# Minibinder substitutions against a bacterial hydrogenase maturation protease

Target sequence: MDVKVIAVGNSFYGDDGVGAAVLDAIRESDSLPGIELIDIHTDALALLDHLEPGRAHIIVDAAQMGLEPGDVVAFRPDEVKLRIRQDNLSVHGFGLPEAFAMARQIGRMPEKVLIVGVEPARIVIDTGLSDVVAAAVPRVVSIIQAEVDPDGG

Starting binder sequence: SKYLQERFEYFKGIIRFLIENYLQKKTAKRLVRKLKKIKSLDELEVLLEELQKAGKEAIKKEKDPLIISKTKTFVKVILRVHGKVRELANN

Here is the predicted structure of the unmutated complex.
Amino acid sequence: MDVKVIAVGNSFYGDDGVGAAVLDAIRESDSLPGIELIDIHTDALALLDHLEPGRAHIIVDAAQMGLEPGDVVAFRPDEVKLRIRQDNLSVHGFGLPEAFAMARQIGRMPEKVLIVGVEPARIVIDTGLSDVVAAAVPRVVSIIQAEVDPDGG
Amino acid sequence: SKYLQERFEYFKGIIRFLIENYLQKKTAKRLVRKLKKIKSLDELEVLLEELQKAGKEAIKKEKDPLIISKTKTFVKVILRVHGKVRELANN
């Protein structure tokens, strides 16, 4: 499967760096050879440059879903309002919901987009990942591998 | 070229979205009509400069903090789009 894995989040803010940590884990273990890995940090406009209709996309982000810290959920873009607490959507401007809305409006929204959300324990400047979210990183890699690896299936 | 035309339309689409979702309805309708008439990267850069200047001036006059925040986001994202358009024009 021709898949892009895209990390979103600010690694200076604790568990908001989980996407970047997942990309690092994939690179270090070479567990998904040939998979395109992209870190857009907090630049949701850059997401539009990386969305390619006709390819599958997996987006990794910290998501406050009302679950236990370190919990991992895979969901589709149209499930964002169901999964993510409303007070954490689009705060102060231009995030994933706005990027997806724009992508749909301009005809760049891919058919296969999966969001892998990790429930954060803390989003605090200069703290690195919490232990519980760091422990979730291998689980996120396994979920991504299961989605793209036909041998796993 | 076909690549340049595709990227030009891509940026026009982004700018249209920002105008429609971040600016007041009457202003948005006027600016979308202006955007539809733009046919070159040079014209698009002129519009982007006008949007930045108008947005910054609107922030100075506005009293509603929600509108100020929304307009600041508009200006910030338009600045980033302008940078990307300049990169396209230089290649």

All structures and effects here are computed, and none rests on a binding measurement.

## F17W, V77N and K84F

In the starting binder, F17 rests on target A101, M102 and Q105, and V77 on target F94. Binder K84 touches target L45 and forms a salt bridge with target D49. Judged against this parent sequence, the candidate confers greatly diminished predicted binding. No reliable pose emerges. Phenylalanine cannot pair with D49, which may contribute.

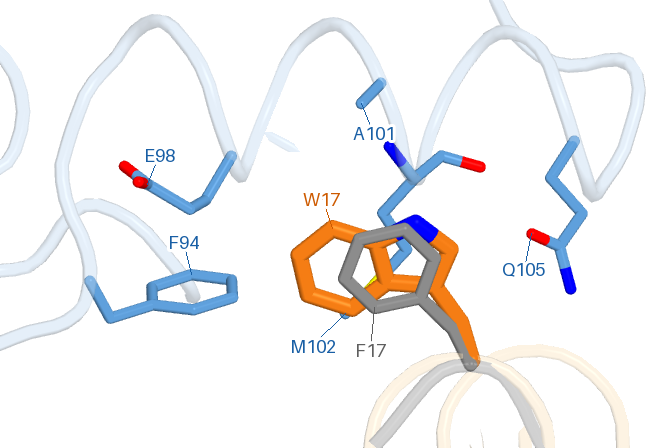
F17W overlaid on the parent's pose near target F94, E98, A101, M102 and Q105, with the old side chain gray, the new one orange and target residues blue. Here and below, any dashes link polar atoms that lie close in one sampled model; the description keeps to bonds found in a majority of the models.

## I14F, R16K and S69N

Binder I14 lies against target L45 and M102, while R16 and S69 only graze target Q105 and H92, respectively. With these substitutions, the binder's hold is expected to loosen sharply. Its placement becomes uncertain, perhaps because a rigid ring fits poorly between L45 and M102.

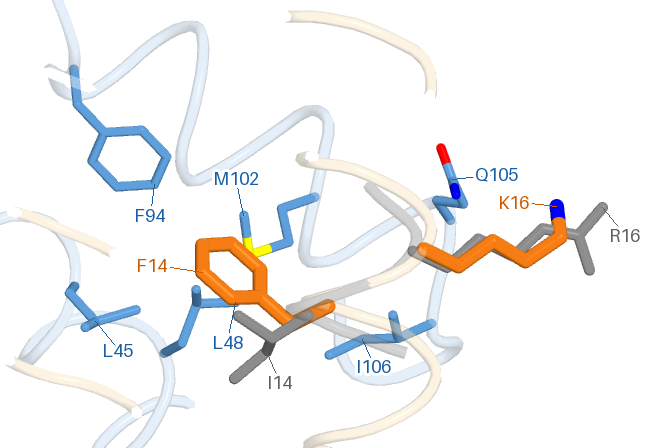
I14F and R16K overlaid on the parent's pose near target L45, M102 and Q105.

## F17I, L18F and R80A

Binder F17 and L18 share target M102, L18 also meets target F94, and R80 pairs with target D43. According to the structural model, the candidate greatly decreases binding. It has no dependable pose, plausibly because it reshapes the hydrophobic contact while removing a salt bridge.

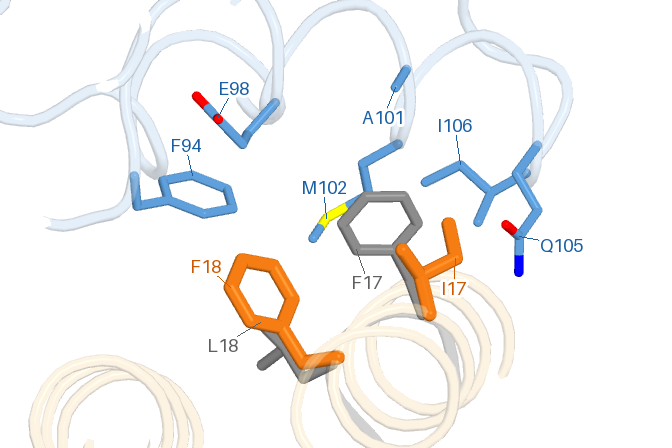
F17I and L18F overlaid on the parent's pose near target F94, A101 and M102.

## I14F, S40N and T73I

Binder I14 contacts target L45 and M102, and S40 sits in a loop without steady target contact. Binder T73 touches target G93 and hydrogen-bonds to the backbone of target H92. Following these substitutions, the binder is predicted to bind much more weakly. No clear complex results. The ring at 14 is again a suspect, but isoleucine also lacks threonine's hydrogen-bonding hydroxyl.

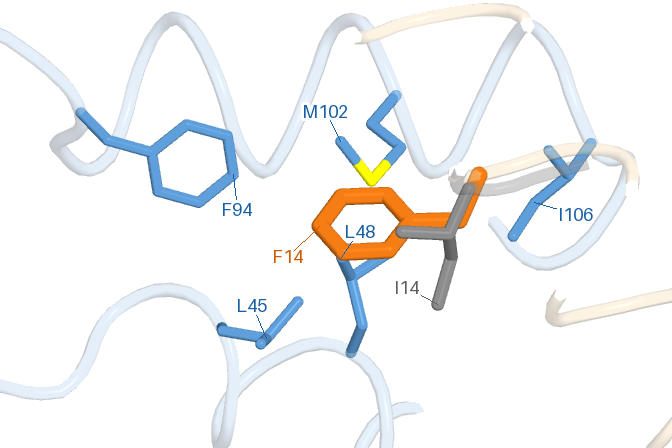
I14F overlaid on the parent's pose near target L45, L48 and M102.

## R7Q, Y22F and R80Y

Binder R7 and R80 form salt bridges with target D49 and D43, respectively, though R7 is also near the positive target R108. Binder Y22 touches target F94 and hydrogen-bonds to the backbone of target G93. Judged against the parent sequence, predicted binding is greatly diminished. The pose is unresolved, and losing both charges along with the tyrosine hydroxyl is a likely cause.

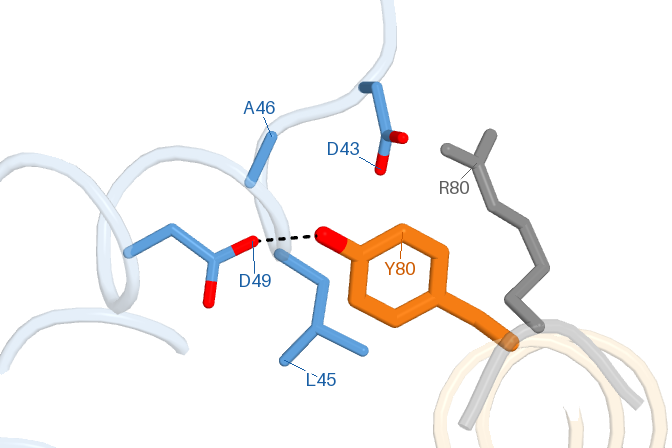
R80Y near target D43, L45, A46 and D49.

## I14M, F17W and V77N

Binder I14 meets target L45 and M102, F17 covers target A101, M102 and Q105, and V77 touches target F94. Provided these substitutions are present, the modelled hold tightens greatly. This candidate becomes the parent sequence.

Binder M14 keeps the old contacts and reaches target L48, W17 extends to target F94 and E98, and N77 stays on F94. Elsewhere, binder Y10 gains a hydrogen bond to the target L48 backbone and L66 meets target H92, while E20 loses its hydrogen bond to target Q105. Flexible methionine and broad tryptophan probably cover the hydrophobic surface more fully. F17W and V77N also appear in the first candidate, so the contrast points to adding M14, keeping K84, or both.

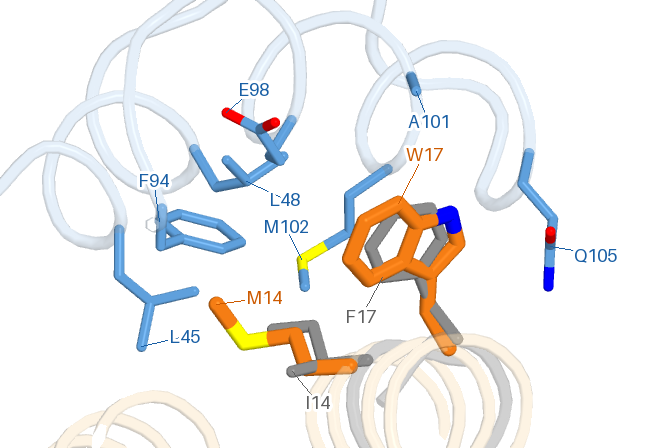
F17W and I14M near target L45, L48, F94, E98 and M102.

## F11Y, I38V and K84F

Binder F11 and I38 have no steady target contact, whereas K84 touches target L45 and pairs with target D49. According to the structural model, binding decreases greatly. No trustworthy pose remains. The lost salt bridge is the most direct explanation, although effects on the binder's fold are possible.

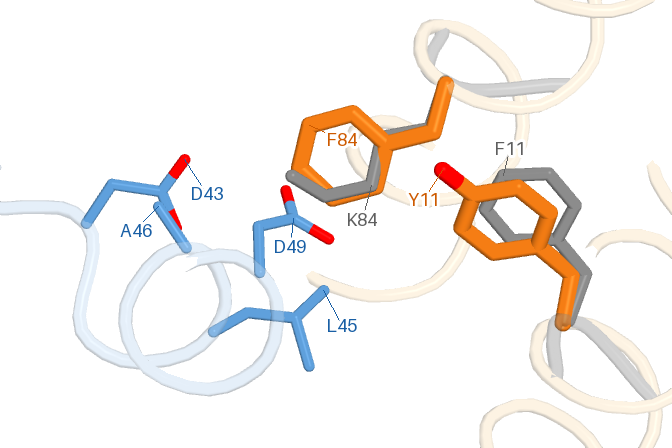
K84F and F11Y overlaid on the parent's pose near target L45 and D49.

## Y10N, M14F and W17Y

Binder Y10 lies against target L48, I106 and R108 and hydrogen-bonds to target L48 and D49. Binder M14 and W17 flank target M102. Following these substitutions, predicted binding is much weaker. The binder cannot be placed reliably, possibly because successive turns of its first helix lose their fit together.

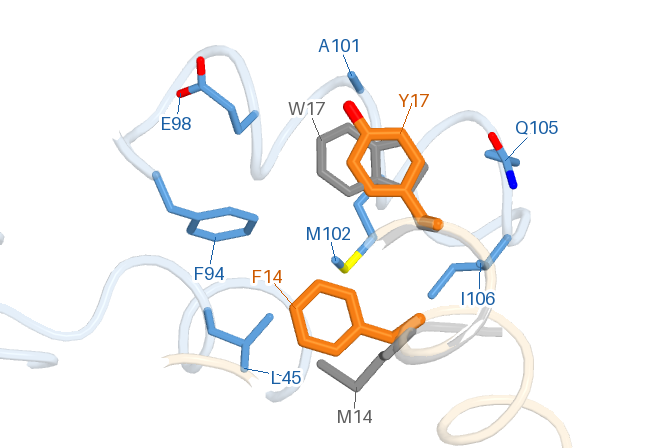
W17Y and M14F overlaid on the parent's pose near target L45, F94 and M102.

## L18H, L66F and K70P

Binder L18 touches target F94 and M102, and both L66 and K70 touch target H92. Judged against the parent sequence, this candidate confers far poorer predicted binding.

Binder H18 keeps M102 but loses F94. Binder F66 and P70 stay on H92, with F66 adding a backbone hydrogen bond. Along the fourth helix, N77 gains target L45, but T73, R80 and K84 lose packing against target H92, D43 and L45, respectively. Proline may distort that helix, and polar histidine probably suits the hydrophobic patch poorly.

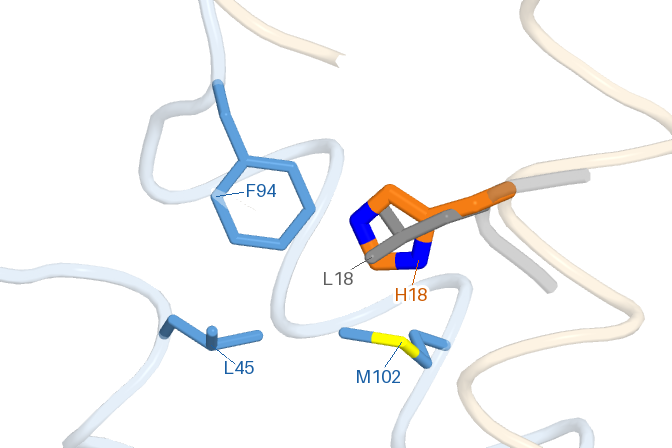
L18H near target L45, F94 and M102.

## Y10L, L66D and K84F

Binder Y10 hydrogen-bonds to target L48 and D49, L66 touches target H92, and K84 pairs with target D49. With these substitutions, the hold is expected to loosen greatly. No pose is convincing. Removing both Y10 and K84 may leave D49 short of polar partners.

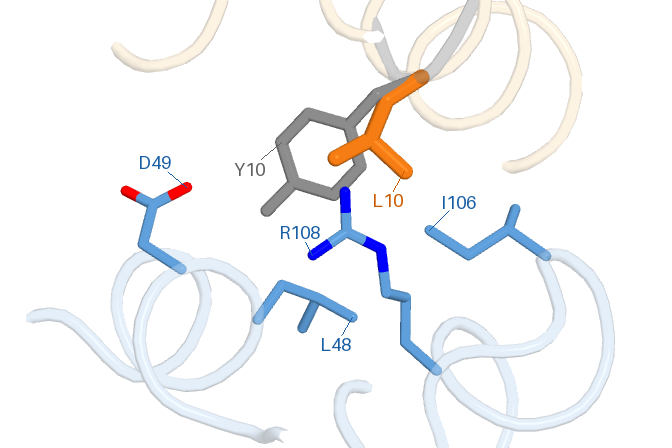
Y10L overlaid on the parent's pose near target L48, D49, I106 and R108.

## Y10L, I38V and L66D

Besides its hydrogen bonds, binder Y10 contacts target L48, I106 and R108. Binder I38 has no steady target partner, and L66 rests on target H92. According to the structural model, the candidate increases binding, and it becomes the parent sequence.

Binder L10 retains only I106 and R108, and V38 remains out of contact. Binder D66 adds a hydrogen bond to H92, and Y22 gains packing on target F94. Aspartate's pairing with histidine may offset the lost tyrosine bonds. The previous candidate shares Y10L and L66D, so K84F is its likely liability, though I38V also differs.

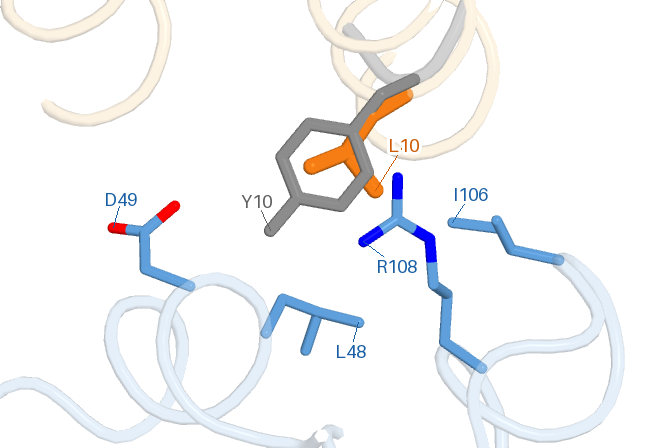
Y10L near target L48, D49, I106 and R108.

## L18I, E20K and R80F

Binder L18 contacts target F94 and M102, E20 again hydrogen-bonds to target Q105 in this parent sequence, and R80 pairs with target D43. Following these substitutions, the binder is predicted to bind much more weakly. Its position is poorly defined. Losing the D43 salt bridge could combine with a poorer fit at 18 and the charge reversal at 20.

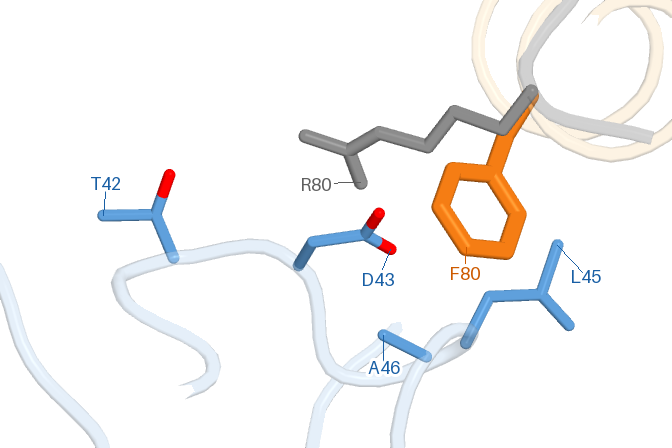
R80F overlaid on the parent's pose near target T42, D43, L45 and A46.

## L10N, L18F and R80K

Binder L10 touches target I106 and R108, L18 touches target F94 and M102, and R80 pairs with target D43. Judged against the parent sequence, computed binding is greatly diminished.

Binder N10 loses I106, while F18 and K80 keep the old contacts and both reach target L45. However, binder M14 loses L45, Y22 loses F94, and R7 loses its salt bridge to target D49. The larger F18 may displace its neighbors, and asparagine probably suits I106 less well than leucine does.

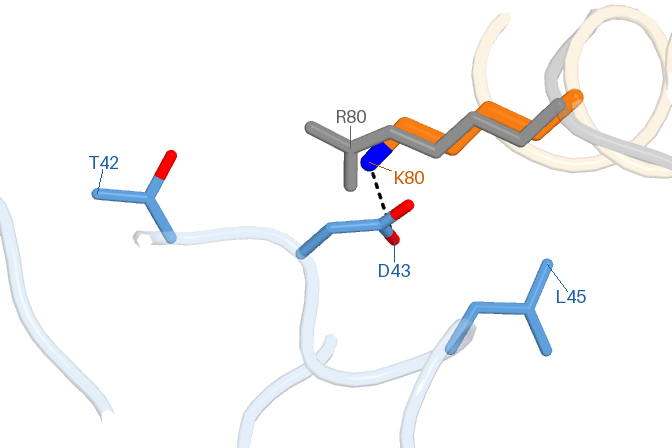
R80K near target T42, D43 and L45.

## M14F, W17F and K84E

Binder M14 contacts target L45, L48 and M102, W17 covers the adjoining patch around target A101, and K84 pairs with target D49. With these substitutions, the modelled hold loosens sharply. No credible pose is found. Glutamate would probably repel D49, compounding any misfit at 14.

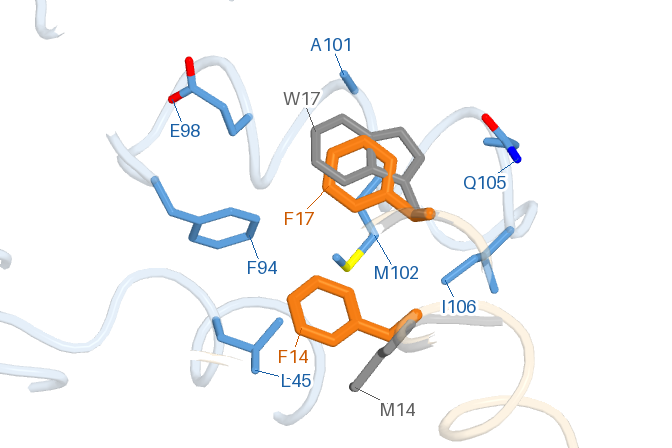
W17F and M14F overlaid on the parent's pose near target L45, F94 and M102.

## E6Y, W17F and D66H

Binder E6 forms a salt bridge with target R108, W17 spans target F94, E98, A101, M102 and Q105, and D66 hydrogen-bonds to target H92. According to the structural model, the candidate decreases binding.

Binder Y6 replaces the salt bridge with a hydrogen bond, F17 loses E98, and H66 still hydrogen-bonds to H92. The lost charge pair and smaller ring are both plausible costs.

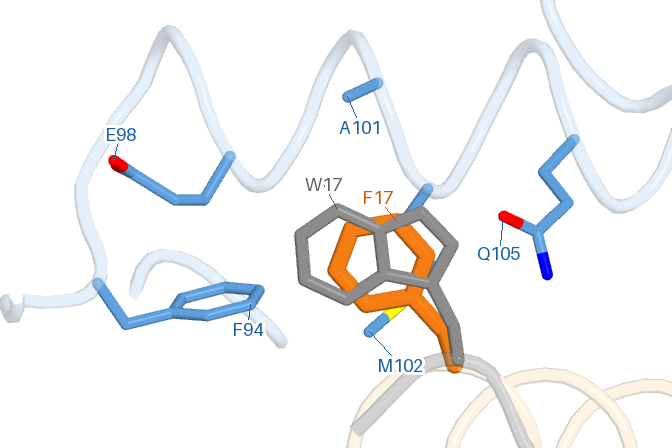
W17F near target F94, E98, A101, M102 and Q105.

## M14L, L18R and R80K

Binder M14 and L18 together cover target L45, L48, F94 and M102, while R80 pairs with target D43. Following these substitutions, binding is expected to be much weaker. The complex is uncertain. Arginine's charge on a hydrophobic surface is the leading suspect, so this says little about leucine at 14.

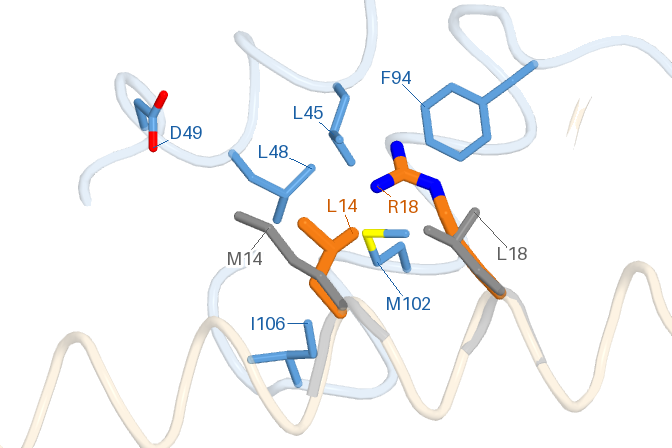
M14L and L18R overlaid on the parent's pose near target L45, F94 and M102.

## L10G, M14F and K84E

Binder L10 rests on target I106 and R108, M14 on target L45, L48 and M102, and K84 pairs with target D49. Judged against the parent sequence, predicted binding is greatly diminished. No reliable pose emerges. Glycine removes packing and may weaken the helix, adding to the likely costs of a ring at 14 and an acid facing D49.

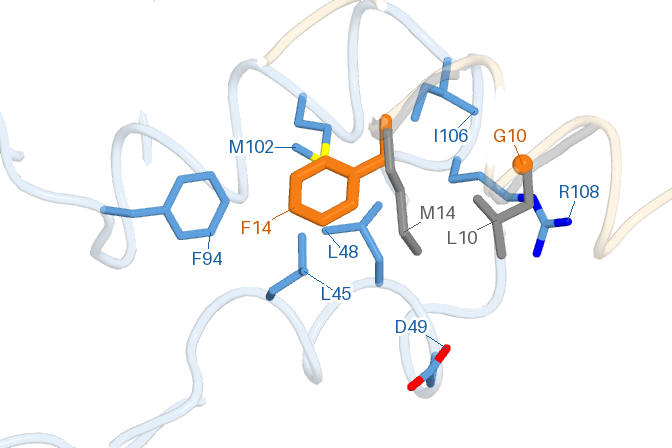
M14F and L10G overlaid on the parent's pose near target L45, M102, I106 and R108.

## What the predictions favor

The best design carries Y10L, I14M, F17W, I38V, L66D and V77N. It has a confidently modelled interface and is predicted to bind far better than the starting binder.

Final binder sequence: SKYLQERFELFKGMIRWLIENYLQKKTAKRLVRKLKKVKSLDELEVLLEELQKAGKEAIKKEKDPDIISKTKTFVKNILRVHGKVRELANN

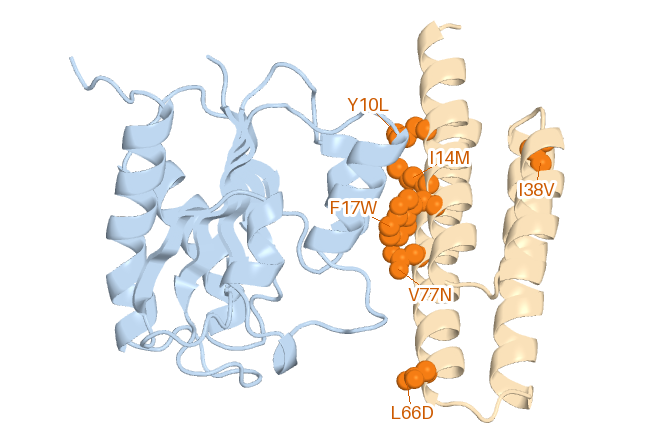
The final complex, with the target pale blue, the binder pale orange and side chains that differ from the start as orange spheres.

Every candidate combines substitutions, so individual preferences are inferences. The predictions favor a hydrophobic face on the binder's first helix: leucine at 10 against target I106, flexible methionine at 14 across target L45, L48 and M102, broad tryptophan at 17, and leucine at 18 against target F94 and M102.

Around this face, they favor complementary charges, with binder E6 facing target R108, R7 and K84 facing target D49, and R80 facing target D43. The target's H92–F94 loop suits hydrogen-bonding side chains, supplied by binder Y22, D66 and T73, with N77 accommodated beside F94.

The changes to avoid are those found only in candidates with weaker predicted binding, notably phenylalanine at 14, asparagine or glycine at 10, proline at 70, and the replacements tried for binder L18, R80 and K84.